# Side-chain choices in an antibody against a DUF1540 protein

The target was a DUF1540 domain-containing protein from Eubacteriales. Its site consisted mostly of loops, with a short helical segment and a few strand residues.

Target sequence: MQDGSLNCNATNCLHNFNFECKAGAINVGGRSAVETSGTTCTTFIDKAKSSFVNSIDALDTEVSNIKCEAYNCIHNENKGCHAENVQIDVQNACCNTFKCE

The binder was an antibody Fv, numbered here sequentially along each chain rather than by an antibody convention.

Starting design: VH: EVQLVQSGAEVKKPGASVKVSCKASGYTSTSGGIHWVRQAPGQGLEWIGGILLSDGETKYRQKFQGRVTMTADTSTSTVYMELSSLRSEDTAVYYCARAIIRTGSSGSPEYKWVWGQGTLVTVSS VL: DVQVTQSPSSLSASVGDRVTITCRSSQSIDDSDGDNTLSWYLHKPGKAPQLLIYEISNRASGVPDRFSGSGSGTDFTLTISSLQPEDFATYYCMQILDHLLTFGQGTKVEIK

All structures and binding outcomes were computational predictions, and none was measured. Each mutant was built from, and compared with, the best design so far, called the working design.

## 1. Heavy-chain Gly107→Thr + light-chain His99→Tyr

Predicted affinity was essentially unchanged, and neither substitution was kept. Heavy-chain Thr107 traded glycine's backbone hydrogen bond to target Thr43 for packing against target Ala25, Ile26, Asn27 and Lys67. Light-chain Tyr99 preserved the contact with target Phe52 and also reached target Lys49 and the Ala48 backbone. The wider contact brought no net advantage.

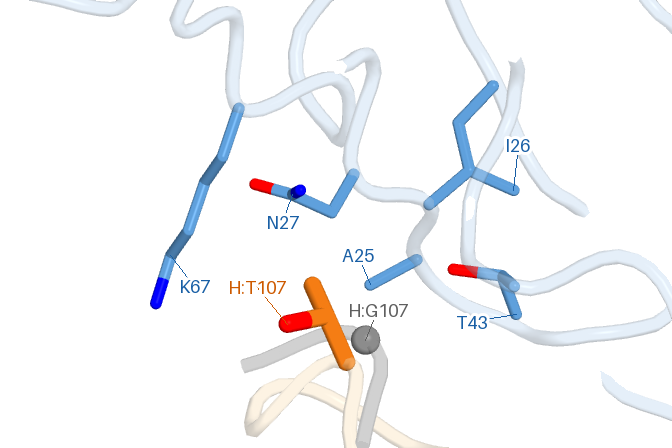
Heavy-chain Gly107→Thr, with the old residue in gray, the new in orange, and target Ala25, Ile26, Asn27, Thr43 and Lys67 in blue. Here and below, any dashes link polar atoms that lie close in one sampled model; some don't hold up in repeat predictions, and the text doesn't count them.

## 2. Heavy-chain Ser31→Tyr + Pro109→Leu

This mutant ranked higher and became the working design. In CDR-H1, serine had touched target Phe17 and made a backbone hydrogen bond to target Ser55. Tyrosine lay against target Leu14, Phe17, Lys47 and Ser51 and hydrogen-bonded to that lysine. In CDR-H3, leucine met target Thr43 and Ile45, where proline had made no lasting contact. Added nonpolar burial probably outweighed the contacts lost elsewhere, although neither substitution was tested alone.

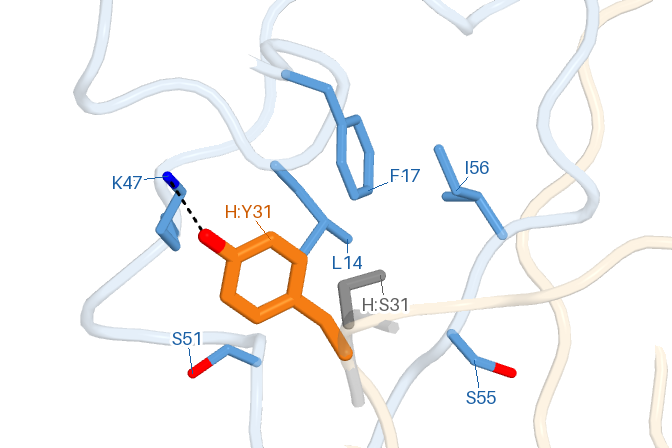
Heavy-chain Ser31→Tyr among target Leu14, Phe17, Lys47, Ser51, Ser55 and Ile56.

## 3. Heavy-chain Leu52→Asp + Ser106→Asp

The pair was predicted to improve binding and was carried forward. Heavy-chain Asp52 in CDR-H2 rested against target Phe52, as leucine had, while Asp106 in CDR-H3 only grazed target Lys67, against which serine had packed. Elsewhere, heavy-chain Ser29, Thr30 and Tyr31 gained hydrogen bonds to target Ala58, Asp57 and Ile56, respectively. The benefit may therefore have been indirect, through a better seating of CDR-H1.

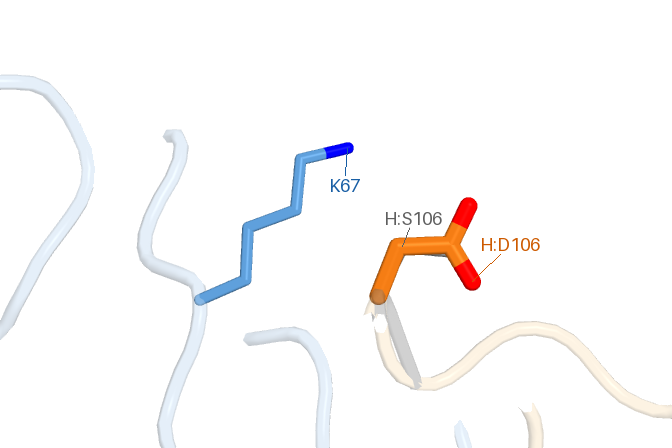
Heavy-chain Ser106→Asp beside target Lys67.

## 4. Heavy-chain Ile101→Trp

Predicted affinity rose, and tryptophan entered the working design. It retained isoleucine's packing against target Ile45 and Asn54 and the backbone pairing with target Ser55, while adding a hydrogen bond to target Ser50. Heavy-chain Tyr111 also engaged target Asn54, although heavy-chain Thr103 lost a hydrogen bond to target Ala23. An indole's broad face and NH donor plausibly suited this partly nonpolar, partly polar patch.

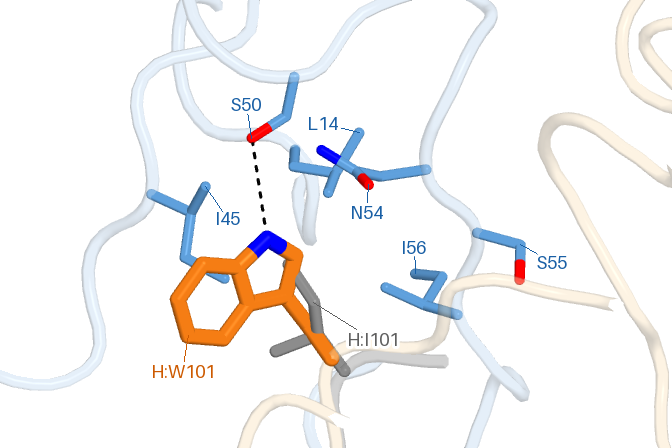
Heavy-chain Ile101→Trp with target residues including Ile45, Ser50, Asn54 and Ser55.

## 5. Heavy-chain Ser29→Val + Lys59→Met

The mutant was inferior by the score and was dropped. Serine in CDR-H1 had paired its backbone with target Ala58, whereas valine merely brushed target Ile56. Methionine in CDR-H2 kept lysine's contact with target Phe52, but light-chain His99 lost its packing against target Val53. The broken backbone pairing was one possible cause.

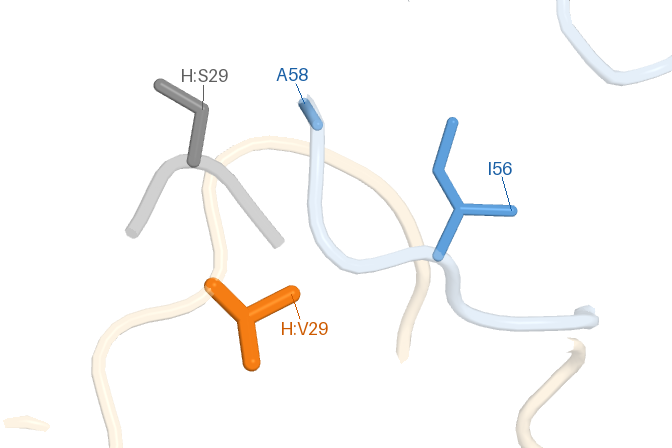
Heavy-chain Ser29→Val near target Ile56 and Ala58.

## 6. Heavy-chain Ala99→Lys

Predicted affinity fell sharply, so alanine stayed. This CDR-H3 residue had sat against target Asn54 with its backbone bonded to target Ser55. Lysine kept those contacts and added a hydrogen bond to the asparagine. However, heavy-chain Tyr111 lost its hold on that same residue, and heavy-chain Trp101 lost its bond to target Ser50. The long, charged side chain probably crowded its neighbors.

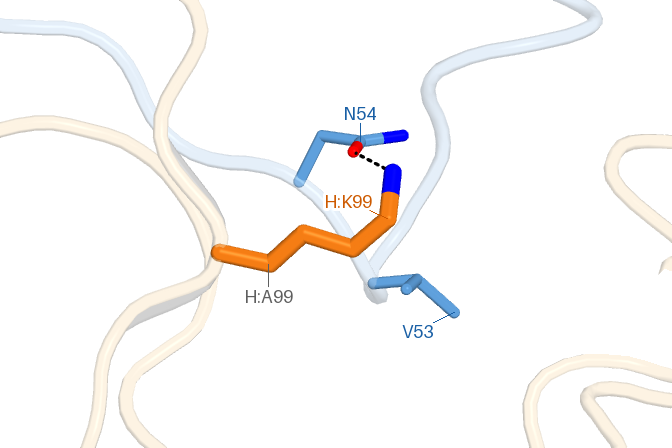
Heavy-chain Ala99→Lys beside target Val53 and Asn54.

## 7. Light-chain Asp35→Glu

This mutant ranked level with the working design and was not adopted. Aspartate in CDR-L1 had contacted only target Lys49, while the longer glutamate also hydrogen-bonded to the target backbone from Ser50 to Val53. The cost of stripping water from a carboxylate may have offset the new bonds.

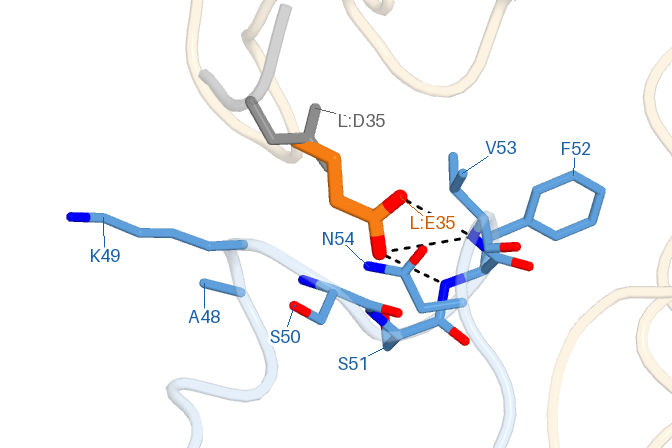
Light-chain Asp35→Glu along the target segment from Ala48 to Asn54.

## 8. Heavy-chain Ala99→Thr + Gly107→Leu

These substitutions were predicted to impair binding severely, and both were discarded. Threonine added hydrogen bonds to target Val53 and Asn54, and leucine exchanged glycine's bond to target Thr43 for packing against target Asn27 and Lys67. Meanwhile, heavy-chain Trp101 lost its bond to target Ser50, and heavy-chain Thr103 left target Ala23 and Ala25. The extra bulk may have shifted CDR-H3.

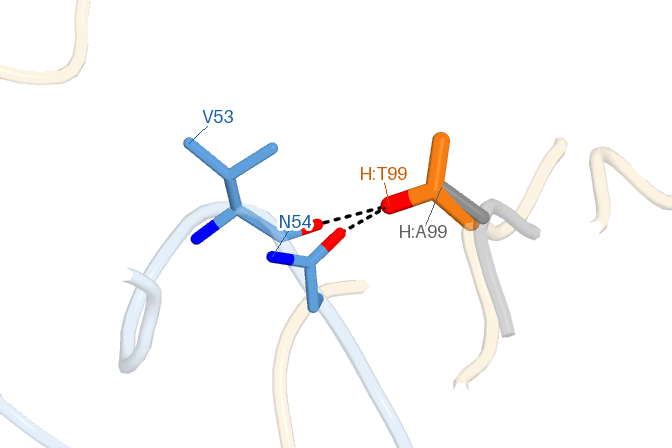
Heavy-chain Ala99→Thr next to target Val53 and Asn54.

## 9. Heavy-chain Ile51→Leu + Asp106→Pro

The mutant ranked far lower and was set aside. Both positions made only glancing contact before and after, so their own contacts explained little. Farther away, CDR-H1 lost its hydrogen bonds to target Ile56, Asp57 and Ala58, despite some new packing nearby. Altered internal packing or proline's rigid backbone could have changed how the loops met the target.

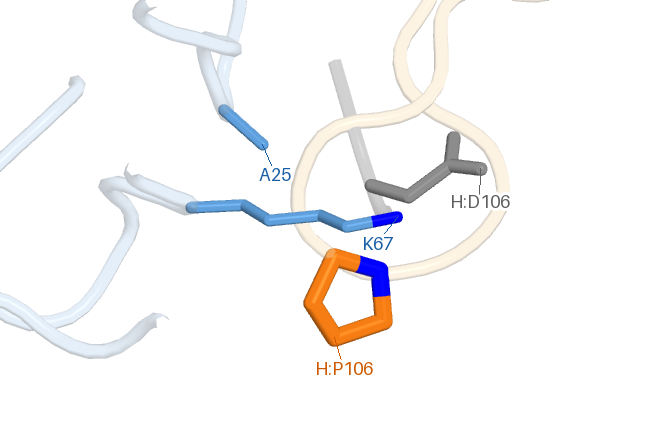
Heavy-chain Asp106→Pro with target Ala25 and Lys67.

## 10. Heavy-chain Ser105→Met

Predicted binding hardly changed, and serine remained. Both side chains only skimmed target Ala25, suggesting that this CDR-H3 position offered a longer nonpolar group little to pack against.

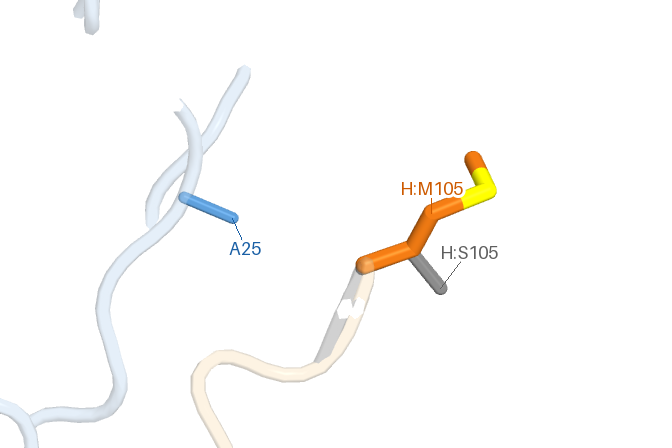
Heavy-chain Ser105→Met near target Ala25.

## 11. Heavy-chain Tyr31→Pro + Tyr111→Ile

Predicted affinity fell, so both tyrosines were retained. Heavy-chain Tyr31 had by now packed against target Phe17 and Ala58 and paired with the target Ile56 backbone. Proline, lacking both an aromatic ring and a backbone NH, made only faint contact. Isoleucine in CDR-H3 gave up the other tyrosine's packing and hydrogen bond with target Asn54. Either loss could have contributed.

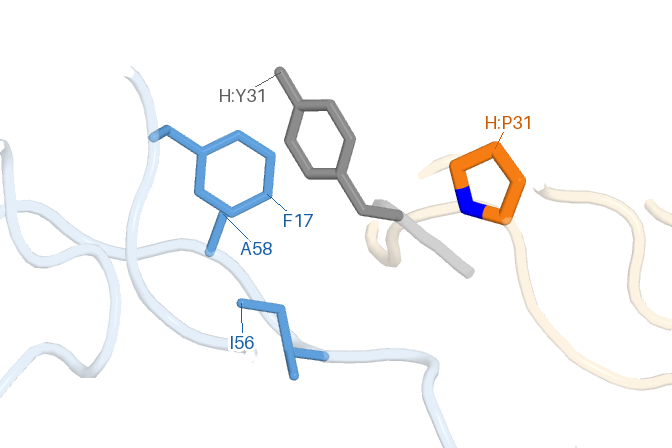
Heavy-chain Tyr31→Pro with target Phe17, Ile56 and Ala58.

## 12. Heavy-chain Ile100→Met

The mutant was about equal by the score and was not kept. Isoleucine had scarcely reached target Ser55, whereas methionine lay against target Asp57. That gain may have balanced the lost contacts of heavy-chain Ala99 with target Asn54 and heavy-chain Trp101 with target Ser50. Losing the tryptophan's hydrogen bond thus did not always mean a lower rank.

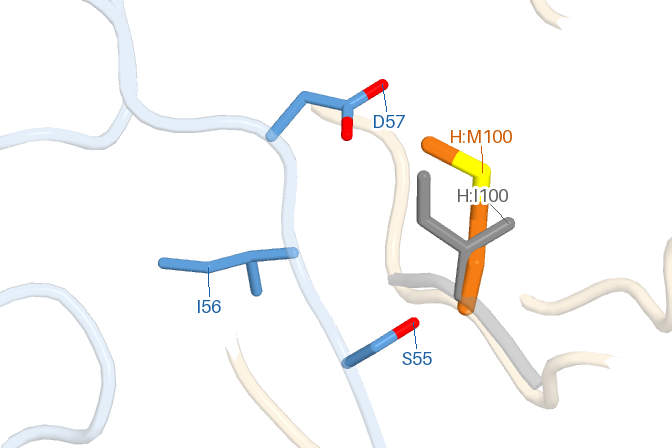
Heavy-chain Ile100→Met beside target Ser55, Ile56 and Asp57.

## 13. Heavy-chain Gly104→Asp

Predicted affinity held steady, leaving the working design as it was. Neither residue did more than graze target Ala25, so the added charge in CDR-H3 probably stayed in solvent.

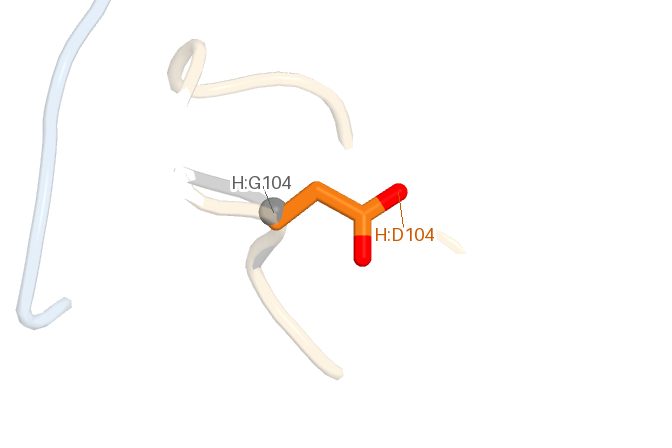
Heavy-chain Gly104→Asp, with no target residue close enough to be drawn.

## 14. Heavy-chain Lys59→Glu + Thr103→Ile

This pair was markedly inferior by the score and was rejected. Glutamate still touched target Phe52 but reversed the charge, and isoleucine kept threonine's contact with target Ala25 while losing target Ala23. Hydrogen bonds from elsewhere in the heavy chain to target Thr43, Ser50 and Phe52 also disappeared. The disturbance appeared widespread and could not be assigned to either substitution.

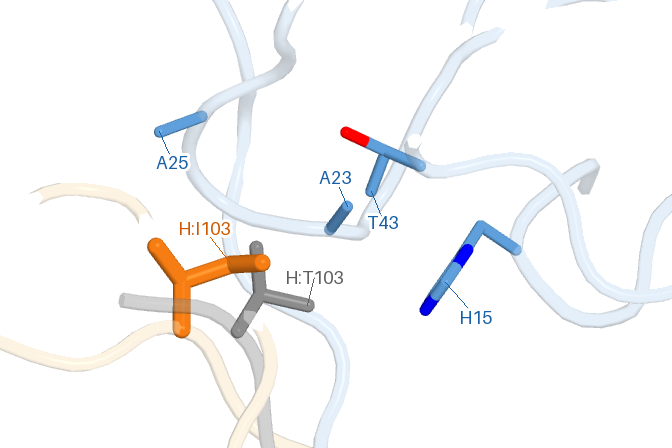
Heavy-chain Thr103→Ile among target His15, Ala23, Ala25 and Thr43.

## 15. Heavy-chain Gly33→Ala + Ala99→Val

The combination was predicted to impair binding and was not carried forward. Glycine in CDR-H1 had paired with the backbones of target Phe52 and Asn54; alanine packed against the phenylalanine but kept only the first pairing. Valine preserved the bonds to target Ser55 yet lost the packing against target Asn54, and heavy-chain Trp101 again lost its bond to target Ser50. One or both positions seemingly had little spare room.

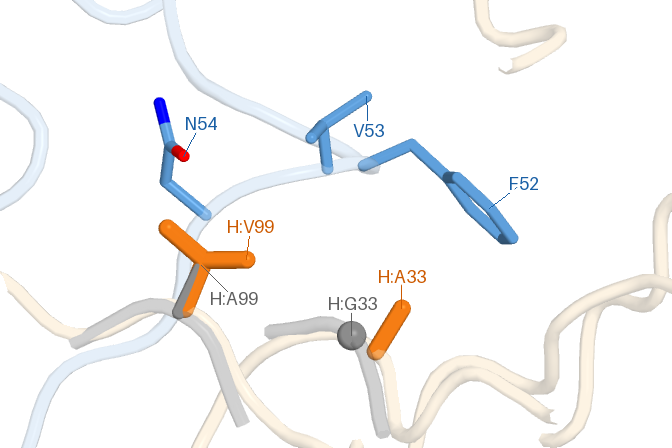
Heavy-chain Gly33→Ala + Ala99→Val with target Phe52, Val53 and Asn54.

## 16. Heavy-chain Gly50→Tyr + Lys59→Met

Predicted affinity fell steeply, and the working design stood. In CDR-H2, tyrosine packed against target Phe52, which glycine had hardly touched, while methionine lost lysine's contact with that ring. The CDR-H1 hydrogen bonds to target Ile56, Asp57 and Ala58 vanished. The bulky tyrosine may have pushed the target loop out of position, though its effect was not isolated.

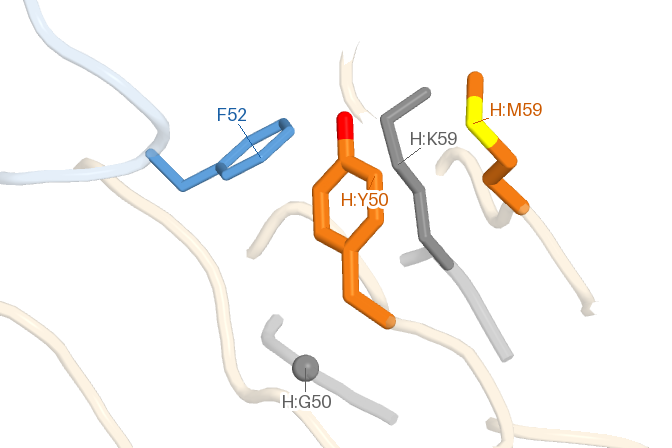
Heavy-chain Gly50→Tyr + Lys59→Met around target Phe52.

## What the target favored

The best design was mutant 4, carrying heavy-chain Ser31→Tyr + Leu52→Asp + Ile101→Trp + Ser106→Asp + Pro109→Leu. It ranked far higher than the start, and its interface was predicted with confidence.

Final design: VH: EVQLVQSGAEVKKPGASVKVSCKASGYTSTYGGIHWVRQAPGQGLEWIGGIDLSDGETKYRQKFQGRVTMTADTSTSTVYMELSSLRSEDTAVYYCARAIWRTGSDGSLEYKWVWGQGTLVTVSS VL: DVQVTQSPSSLSASVGDRVTITCRSSQSIDDSDGDNTLSWYLHKPGKAPQLLIYEISNRASGVPDRFSGSGSGTDFTLTISSLQPEDFATYYCMQILDHLLTFGQGTKVEIK

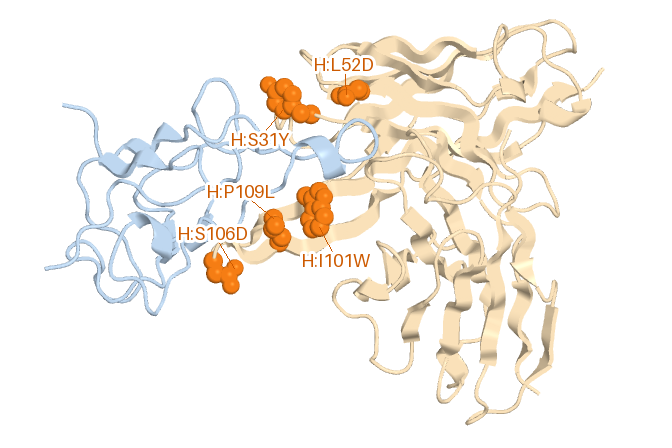
The final complex, with the target in pale blue, the binder in pale orange and the substituted side chains as orange spheres.

The predictions favored a binder that held the target loop from Phe52 to Ala58 by backbone pairing, through heavy-chain Ser29, Tyr31, Gly33, Ala99 and Trp101. Heavy-chain His35 and light-chain CDR-L3 packed around target Phe52 and Val53, while heavy-chain Arg98 formed a salt bridge with target Asp57.

Around that pairing, the preferred heavy chain carried large aromatic or nonpolar side chains: Trp101 against target Ile45 and Asn54, Tyr31 against target Phe17, Leu109 against target Thr43 and Ile45, and Tyr111 against target Asn54. Only the tryptophan's benefit was shown by a single substitution.

The predictions also favored small residues at heavy-chain position 99 and, on evidence from paired substitutions only, positions 33 and 50. Every mutant that replaced heavy-chain Lys59 or introduced a proline ranked lower, though each carried a second change. Substitutions at heavy-chain positions 100, 104 and 105 and light-chain position 35 made little difference. The main thing to avoid was gaining a local contact at the expense of the hydrogen-bond network along the target loop.